# Shaping a minibinder against a DUF6233 domain-containing protein

A phenylalanine, lying between a serine and a tryptophan on an accessible strand, marks the centre of this site on the DUF6233 domain-containing protein of *Actinacidiphila glaucinigra*. All structures and outcomes here are computed estimates of the interface, untested by experiment.

Target sequence: MSSADDSDGVGPWVTVRLPDGQDLRAMVLQRRLEHDGSWWYEVVITLLERDDVHGVMKAVPAPVSFWAPSVACTPVEGEDYSLVPTTRAGHAARWLVERRVQVPGQEGPLLLVHRGNCGSVRGGREEADPQRAWQVLQRPDAAQCAVCRPERALIAALQSPRSP

Starting 73-residue minibinder: MIRYENKTARDEYGNRLEVTIARDTDTGELSIRSLSIPPNKSPESAWLGAAEAIRVARKGARAFMRRYRIRLN

This is the structural model for those sequences.
Amino acid sequence: MSSADDSDGVGPWVTVRLPDGQDLRAMVLQRRLEHDGSWWYEVVITLLERDDVHGVMKAVPAPVSFWAPSVACTPVEGEDYSLVPTTRAGHAARWLVERRVQVPGQEGPLLLVHRGNCGSVRGGREEADPQRAWQVLQRPDAAQCAVCRPERALIAALQSPRSP
Amino acid sequence: MIRYENKTARDEYGNRLEVTIARDTDTGELSIRSLSIPPNKSPESAWLGAAEAIRVARKGARAFMRRYRIRLN
């Protein structure tokens, strides 16, 4: 029952201790090595919202994404972290692939492609080179970010070594 | 019916808080459908801001909107 919620089939999971002492179970979307050598995990938790289904309080998943230092994250038994996407500070990421957090009733693409400096990323992100970003954008479940609109610049990057 | 509104706010650390509020237009009930605290200049600032935003969000959508001065259209 509880292990069959929509989060169990994705993962991997960690327990995150917030600075105020809250412990939350979160899905790891990516990890990033910062310039100072510290590791940071982008994670998503699911908040429980009130719902009046059948007159009983029912959990309605509301995804919340944020970055946590690895020292605040405790592994969950049985989880495999070897496939977590990894990025490193100091690599000039020109492109990002966002994996949007899906909730019931939310529509739209599962993946968004952004420029590397886009401030509109809400879900998990992976830094990508132009070939990978383009391959992702060709997927039927992907679209370009409407704010940073990377498609034209991405096409130019694939056709020639143009840099601003 | 349920209407969704995307809102943006700033916290005391300068982080951008991106929130989607669901409003039941028949009852006036509000809920948080999603919240994101994207990377900022410093991961520590984002980390501290996330802890506070999550704590407030757990109190409910109205508490969250009051704390961050968010209004619906």
């Amino acid at each position: 029952m509880s292990s069959a919620d929509d989060s169990d089939g994705v993962g991997p999971w960690v327990t995150v201790r917030l600075p105020d002492g809250q412990d939350l179970r979160a899905m790891v979307l990516q990890r990033r090595l910062e310039h100072d050598g510290s590791w940071w995990y982008e994670v998503v938790i699911t908040l429980l919202e009130r719902d009046d289904v059948h007159g009983v309080m029912k959990a309605v998943p509301a995804p919340v994404s944020f970055w946590a230092p690895s020292v605040a994250c405790t592994p969950v038994e049985g989880e495999d972290y070897s496939l977590v996407p990894t990025t490193r500070a100091g690599h000039a990421a020109r492109w990002l692939v966002e994996r949007r957090v899906q909730v019931p009733g939310q529509e739209g693409p599962l993946l968004l492609v952004h420029r590397g400096n886009c401030g509109s990323v809400r879900g998990g992100r992976e830094e990508a080179d132009p070939q990978r970003a383009w391959q992702v954008l060709q997927r039927p479940d992907a679209a370009q970010c409407a704010v940073c609109r990377p498609e034209r610049a991405l096409i130019a990057a694939l056709q020639s070594p143009r840099s601003p | 019916m349920i209407r969704y509104e995307n809102k943006t706010a700033r916290d005391e650390y300068g982080n951008r808080l991106e929130v989607t509020i669901a409003r039941d237009t028949d009852t006036g009930e509000l809920s948080i459908r999603s919240l994101s605290i994207p990377p900022n200049k410093s991961p520590e600032s984002a980390w501290l801001g996330a802890a506070e935003a999550i704590r407030v969000a757990r109190k409910g959508a109205r508490a969250f909107m009051r704390r961050y001065r968010i209004r619906l259209n």

The binder's third strand pairs with the target through backbone hydrogen bonds from Leu35 and Ile37, laying Ile37 against target Phe66. The binder's helix adds Ala50 and Ile54 around that ring, while its Trp47 rests in a patch that includes target Leu18, Pro19, Trp40 and Pro69. Each design is made from the current lead, initially this sequence.

## Glu44Ile

Glu44Ile leaves the modelled interaction about as strong as before. Both side chains lean from the helix onto target Trp40, so extra hydrophobicity seems to offer little. Binder Glu29 also gains a salt bridge to target Lys58, but the substitution is not kept.

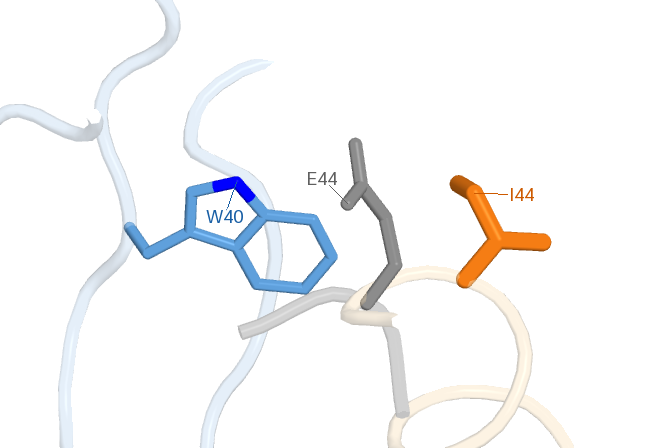
Glu44Ile beside target Trp40, with the old side chain gray, the new one orange and the target blue. Each close-up shows one of several predicted models, with close polar atoms joined by dashes; a bond that most other predictions lack is treated as absent in the text.

## Glu18Arg/Ile54Phe

Glu18Arg/Ile54Phe underperforms in silico. Binder position 18, on the second strand, makes no steady contact in either form. Phe54 reaches target Leu24 and Leu47 but gives up target Leu18, Val64 and Phe66, suggesting that the ring fits this hollow less well than isoleucine.

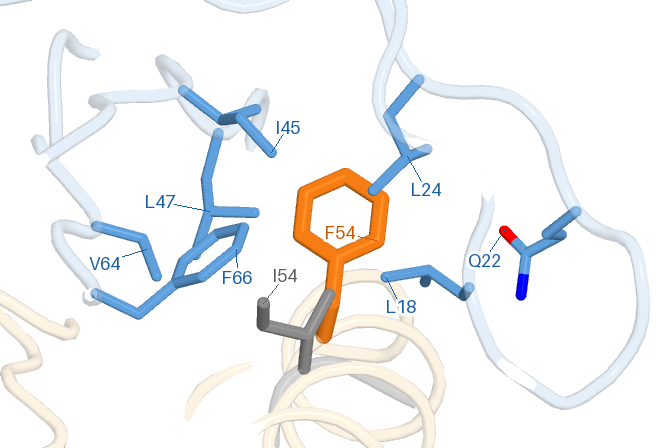
Ile54Phe among target Leu18, Leu24, Ile45, Leu47, Val64 and Phe66.

## Glu29Gln

Glu29Gln is about level with the current lead by the score and is set aside. The neutral amide on the third strand touches target Asp51 and Val53, where glutamate has no steady partner, but these contacts apparently add little.

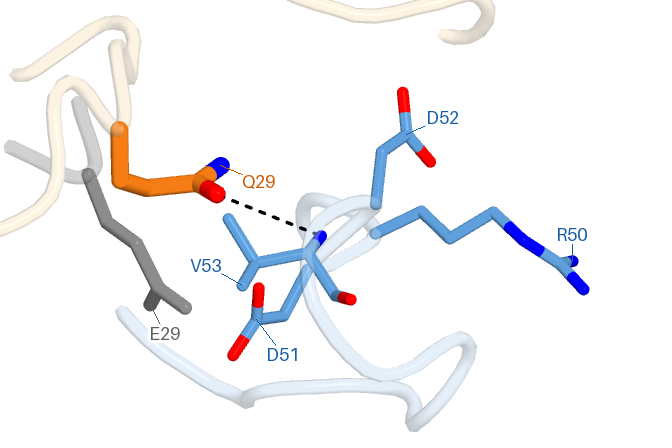
Glu29Gln near target Arg50, Asp51, Asp52 and Val53.

## Leu35Asn/Ile37Met

With Leu35Asn/Ile37Met, the modelled interaction gets much weaker, and no reliable complex emerges. Both substitutions alter the pairing strand. Polar asparagine probably replaces leucine poorly against target Val64, although its effect cannot be separated from methionine's.

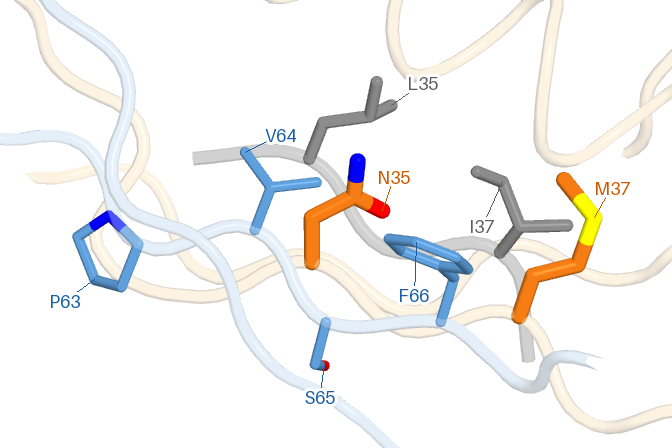
Leu35Asn/Ile37Met along target Pro63, Val64, Ser65 and Phe66.

## Ile54Pro

Ile54Pro is inferior by the score. Proline still meets target Val64 and Phe66 but loses target Leu18 and Ile45. It is shorter than isoleucine and lacks the amide hydrogen a helix uses, so both packing and helix geometry may suffer.

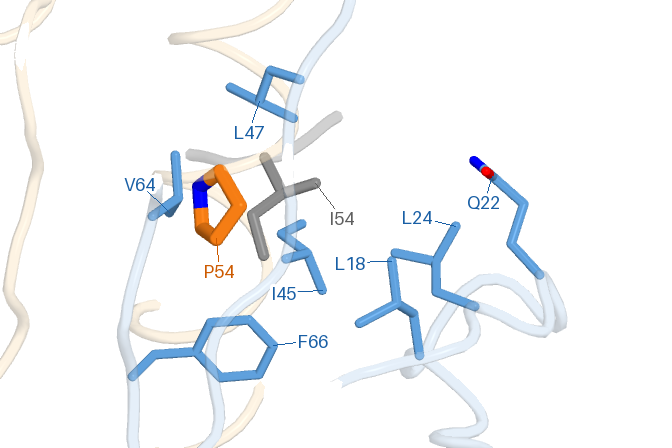
Ile54Pro among target Leu18, Ile45, Val64 and Phe66.

## Glu18Tyr/Ser36Ile/Ile37Val

Glu18Tyr/Ser36Ile/Ile37Val underperforms badly in silico, leaving the binder's placement uncertain. In the current lead, binder Ser36 hydrogen-bonds to target Ser65. Removing that hydroxyl while shortening the neighbour that covers target Phe66 could undermine the strand, and binder Tyr18 may also contribute.

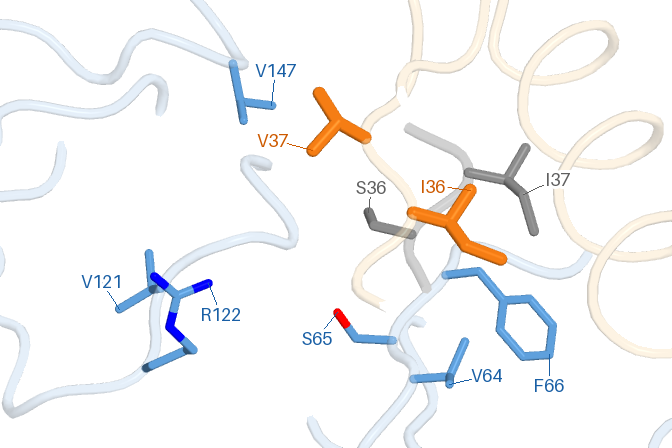
Ser36Ile/Ile37Val with target Val64, Ser65, Phe66 and Arg122.

## Leu35Ile/Ser36Phe

The modelled interaction gets weaker with Leu35Ile/Ser36Phe. The binder shifts, and Ile35 keeps its backbone bond to target Pro63 but loses the one to target Ser65. Phe36 merely rests against that serine, where Ser36 forms a hydrogen bond. Nonpolar contact seems a poor exchange for these bonds.

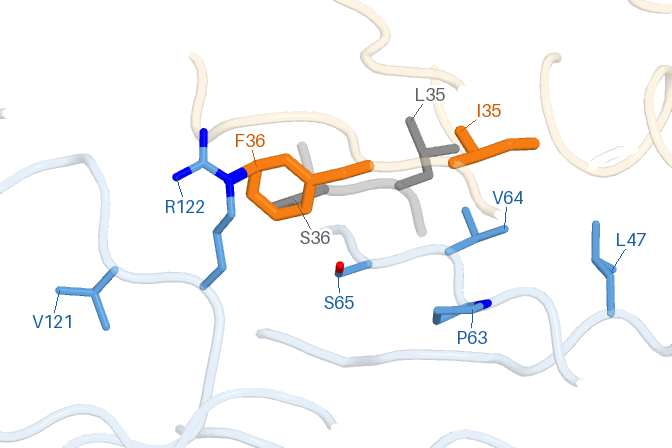
Leu35Ile/Ser36Phe with target Leu47, Pro63, Val64 and Ser65.

## Glu18Ala/Ser31Ala/Ala50Asp

Glu18Ala/Ser31Ala/Ala50Asp is far inferior by the score and yields no dependable arrangement. Binder Glu18 and Ser31 have little contact to lose, whereas Ala50 sits against target Phe66. Burying a carboxylate there is the likeliest cause, though it is not tested alone.

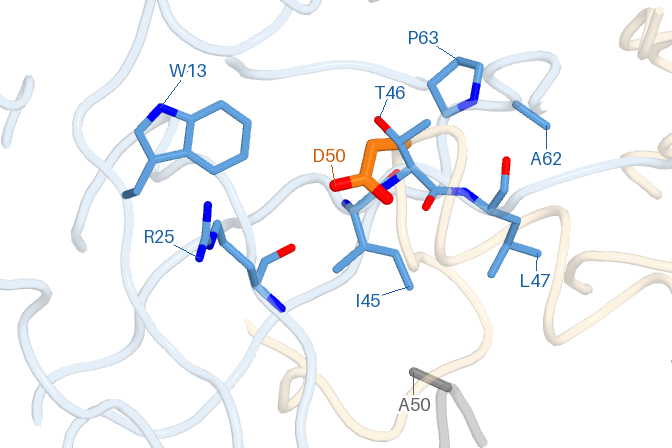
Ala50Asp, laid onto the earlier design's pose, with target Ile45, Thr46, Leu47 and Pro63.

## Leu35Tyr/Trp47Ile/Arg58Tyr

Leu35Tyr/Trp47Ile/Arg58Tyr greatly underperforms in silico, with no trustworthy complex. Isoleucine probably cannot span the patch that Trp47 covers. The tyrosines may also disturb binder position 35's fit against target Val64 and position 58's hydrogen bond to target Gln22.

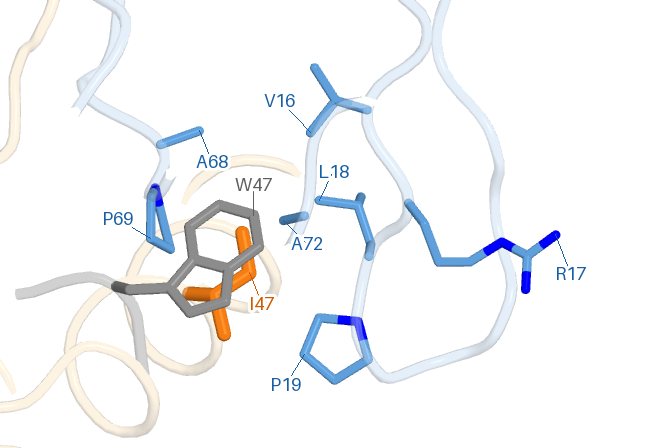
Trp47Ile among target Val16, Leu18, Pro19, Ala68, Pro69 and Ala72.

## Leu35Gln/Ala51Leu

Leu35Gln/Ala51Leu makes the modelled interaction weaker. On the helix, Leu51 keeps alanine's contact with target Pro19 and adds target Leu18. Gln35, however, only grazes target Ser65, losing leucine's backbone bonds and contact with target Val64. The loosened strand plausibly outweighs the added packing.

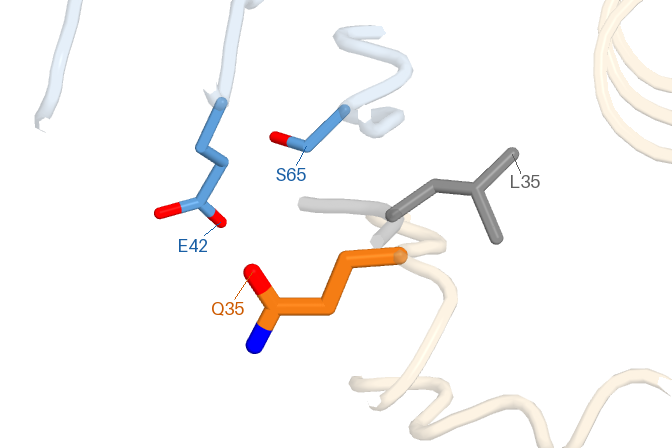
Leu35Gln near target Glu42 and Ser65, with the old binder laid onto the new pose.

## Arg16Leu/Leu35Gln

By the score, Arg16Leu/Leu35Gln is far inferior, and the binder cannot be placed reliably. Gln35 is again suspect. Binder Arg16, on the second strand, has no steady partner, so contacts do not explain why this pair fares worse than the preceding one.

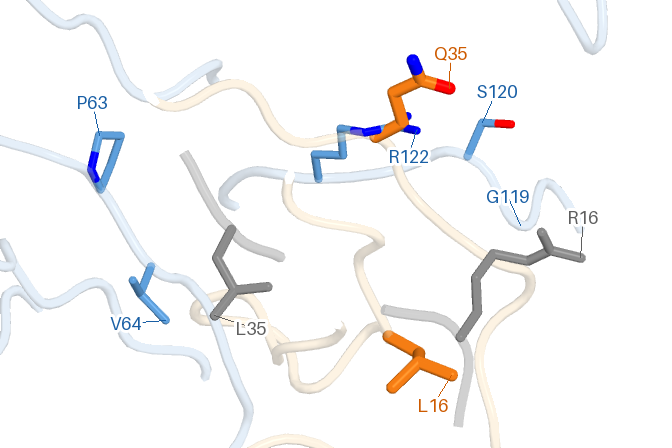
Arg16Leu/Leu35Gln, laid onto the earlier design's pose, with target Pro63, Val64 and Arg122.

## Asn6Asp/Ser31Trp

Asn6Asp/Ser31Trp outperforms the starting design in silico and becomes the current lead. On the third strand, Ser31 only brushes target Glu49, whereas tryptophan lies against target Val60, and binder Glu29 gains a salt bridge to target Lys58. Binder position 6, on the first strand, stays out of contact. The new hydrophobic packing is a plausible cause, though neither substitution is isolated.

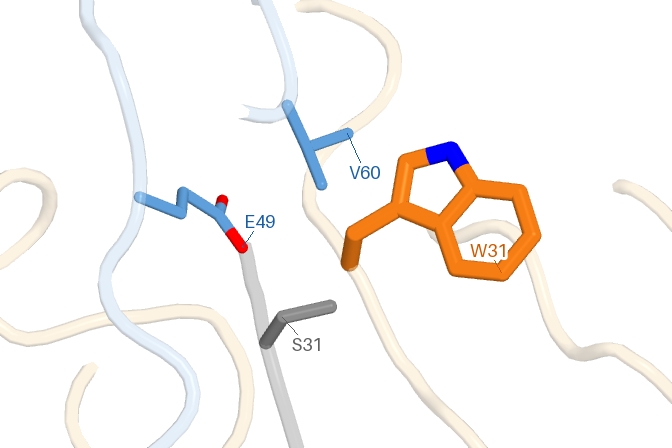
Ser31Trp beside target Glu49 and Val60.

## Pro38Val/Glu44Arg/Glu52Asp

The modelled interaction gets stronger with Pro38Val/Glu44Arg/Glu52Asp, and all three are carried forward. Binder Glu44 has no steady contact by this stage, but arginine both lies against target Trp40 and forms a salt bridge with target Asp36.

Val38 loses proline's faint touch on target Trp67, while binder Pro43 and Ala46 settle against that ring. Binder position 52 remains without a partner. Charge pairing, a better-seated helix or both could explain the gain.

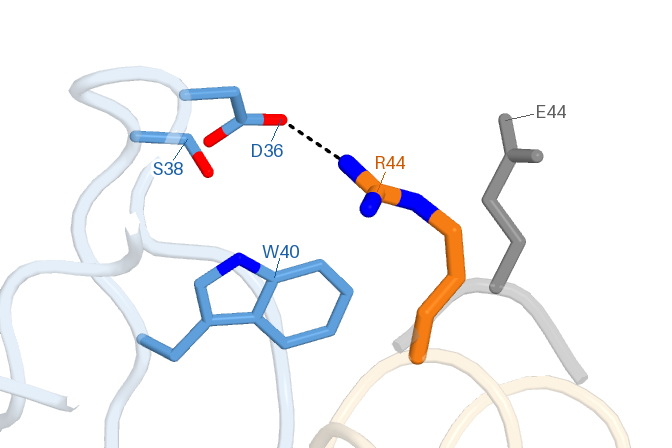
Glu44Arg near target Asp36, Ser38 and Trp40, with the old binder laid onto the new pose.

## Ile37Met/Lys41Leu

Ile37Met/Lys41Leu is inferior to the current lead by the score. Met37 preserves the backbone bond to target Ser65 and the contact with target Phe66, and binder loop position 41 stays uninvolved. Binder Ala46 loses target Trp67, but other contacts appear, leaving the cause unclear.

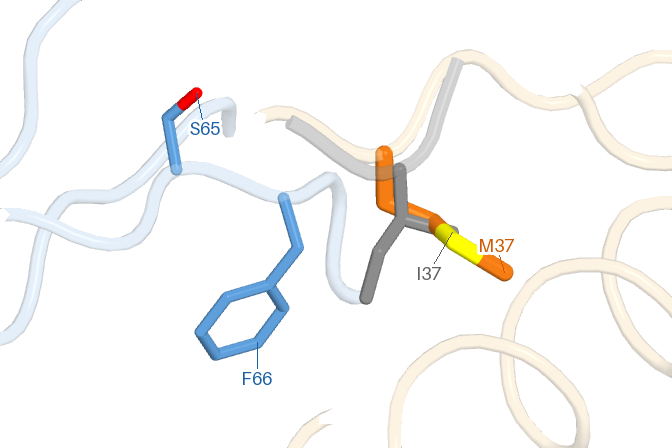
Ile37Met beside target Ser65 and Phe66, with the old binder laid onto the new pose.

## Trp47Arg/Ile54Thr/Arg58Tyr

Trp47Arg/Ile54Thr/Arg58Tyr sharply weakens the modelled interaction, and no credible placement remains. Charged and polar groups replace the helix's main hydrophobic anchors, probably a poor match for the surface around target Phe66. The arginine that bonds to target Gln22 disappears as well.

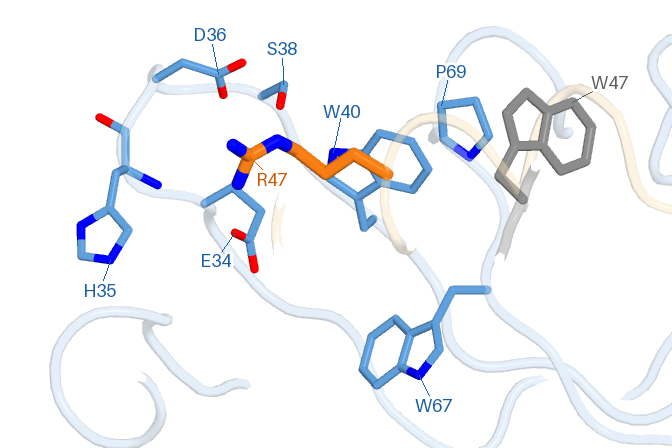
Trp47Arg, laid onto the earlier design's pose, with target Glu34, Asp36, Trp40, Trp67 and Pro69.

## Arg33Tyr

Arg33Tyr performs about equally in silico and is not retained. Arginine on this strand skims target Ala62 and Pro63, and tyrosine merely extends that light touch to target Pro61. Neither appears buried enough to matter much.

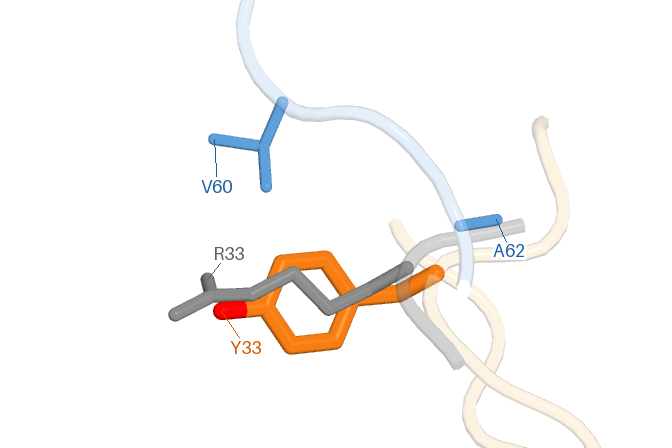
Arg33Tyr near target Val60 and Ala62.

## Gly28Ala/Ile37Arg/Arg44Ile

Gly28Ala/Ile37Arg/Arg44Ile is far inferior by the score, with no convincing complex. Arg37 would bring charge against target Phe66, and Ile44 cannot form the salt bridge to target Asp36. Binder Gly28 hardly meets target His54, but replacing it could strain the backbone. Any of these may contribute.

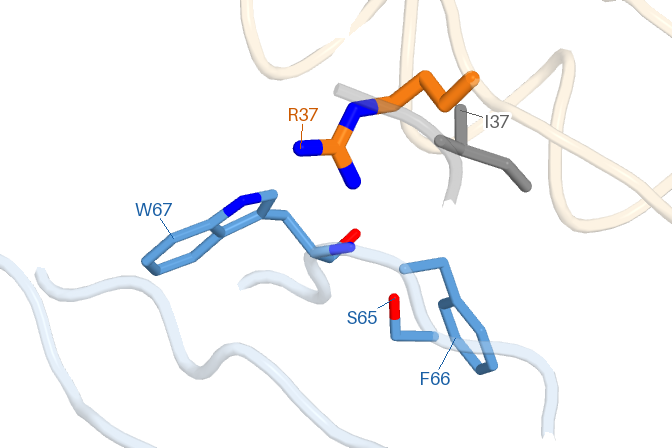
Ile37Arg beside target Ser65, Phe66 and Trp67.

## Ala46Ser

Ala46Ser is superior by the score and becomes the current lead. Serine keeps alanine's packing against target Trp67 and adds a hydrogen bond to its backbone. Neighbouring binder Trp47 gains hydrogen bonds to the backbones of target Arg17 and Trp67, while losing target Val16 and Trp40.

A small hydroxyl seems well suited to this tight spot beside exposed backbone. The gain comes despite binder Arg44 losing its salt bridge, suggesting that the bridge is dispensable.

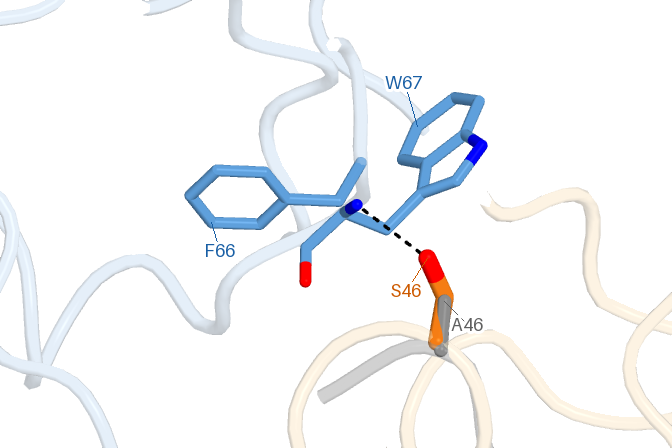
Ala46Ser beside target Phe66 and Trp67, with the old binder laid onto the new pose.

## Asn6Asp/Ser31Trp/Pro38Val/Glu44Arg/Ala46Ser/Glu52Asp

The best design overall combines these substitutions. It far outperforms the start in silico, and its interface is predicted with confidence.

Final sequence: MIRYEDKTARDEYGNRLEVTIARDTDTGELWIRSLSIVPNKSPRSSWLGAADAIRVARKGARAFMRRYRIRLN

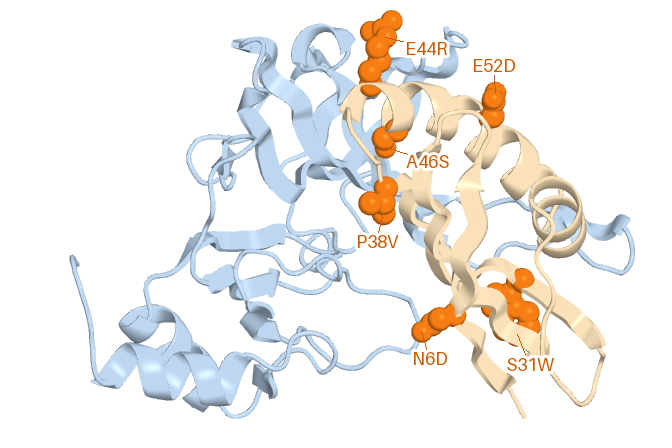
The final complex, with the target pale blue, the binder pale orange and side chains that differ from the start as orange spheres.

## What this target wants from a binder

The predictions favor a strand paired with target Pro63 and Ser65, carrying hydrophobic binder Leu35 and Ile37 on either side of hydrogen-bonding Ser36. On the binder's helix, they favor a broad aromatic at 47, a small nonpolar residue at 50 and a branched aliphatic at 54, with Arg58 reaching target Gln22. Much of this is inferred from combined substitutions.

Serine at binder position 46 is the only individually isolated gain. Binder Trp31 and Arg44 belong to favorable combinations, although Trp31's contact with target Val60 is not among the final steady contacts. Around the rim, binder Glu18, Glu29 and Arg55 pair with target Arg122, Lys58 and Asp20, respectively.

The predictions argue against polar amides at binder position 35, bulky hydrophobes at 36, charge at 37, 47 or 50, and proline or phenylalanine at 54.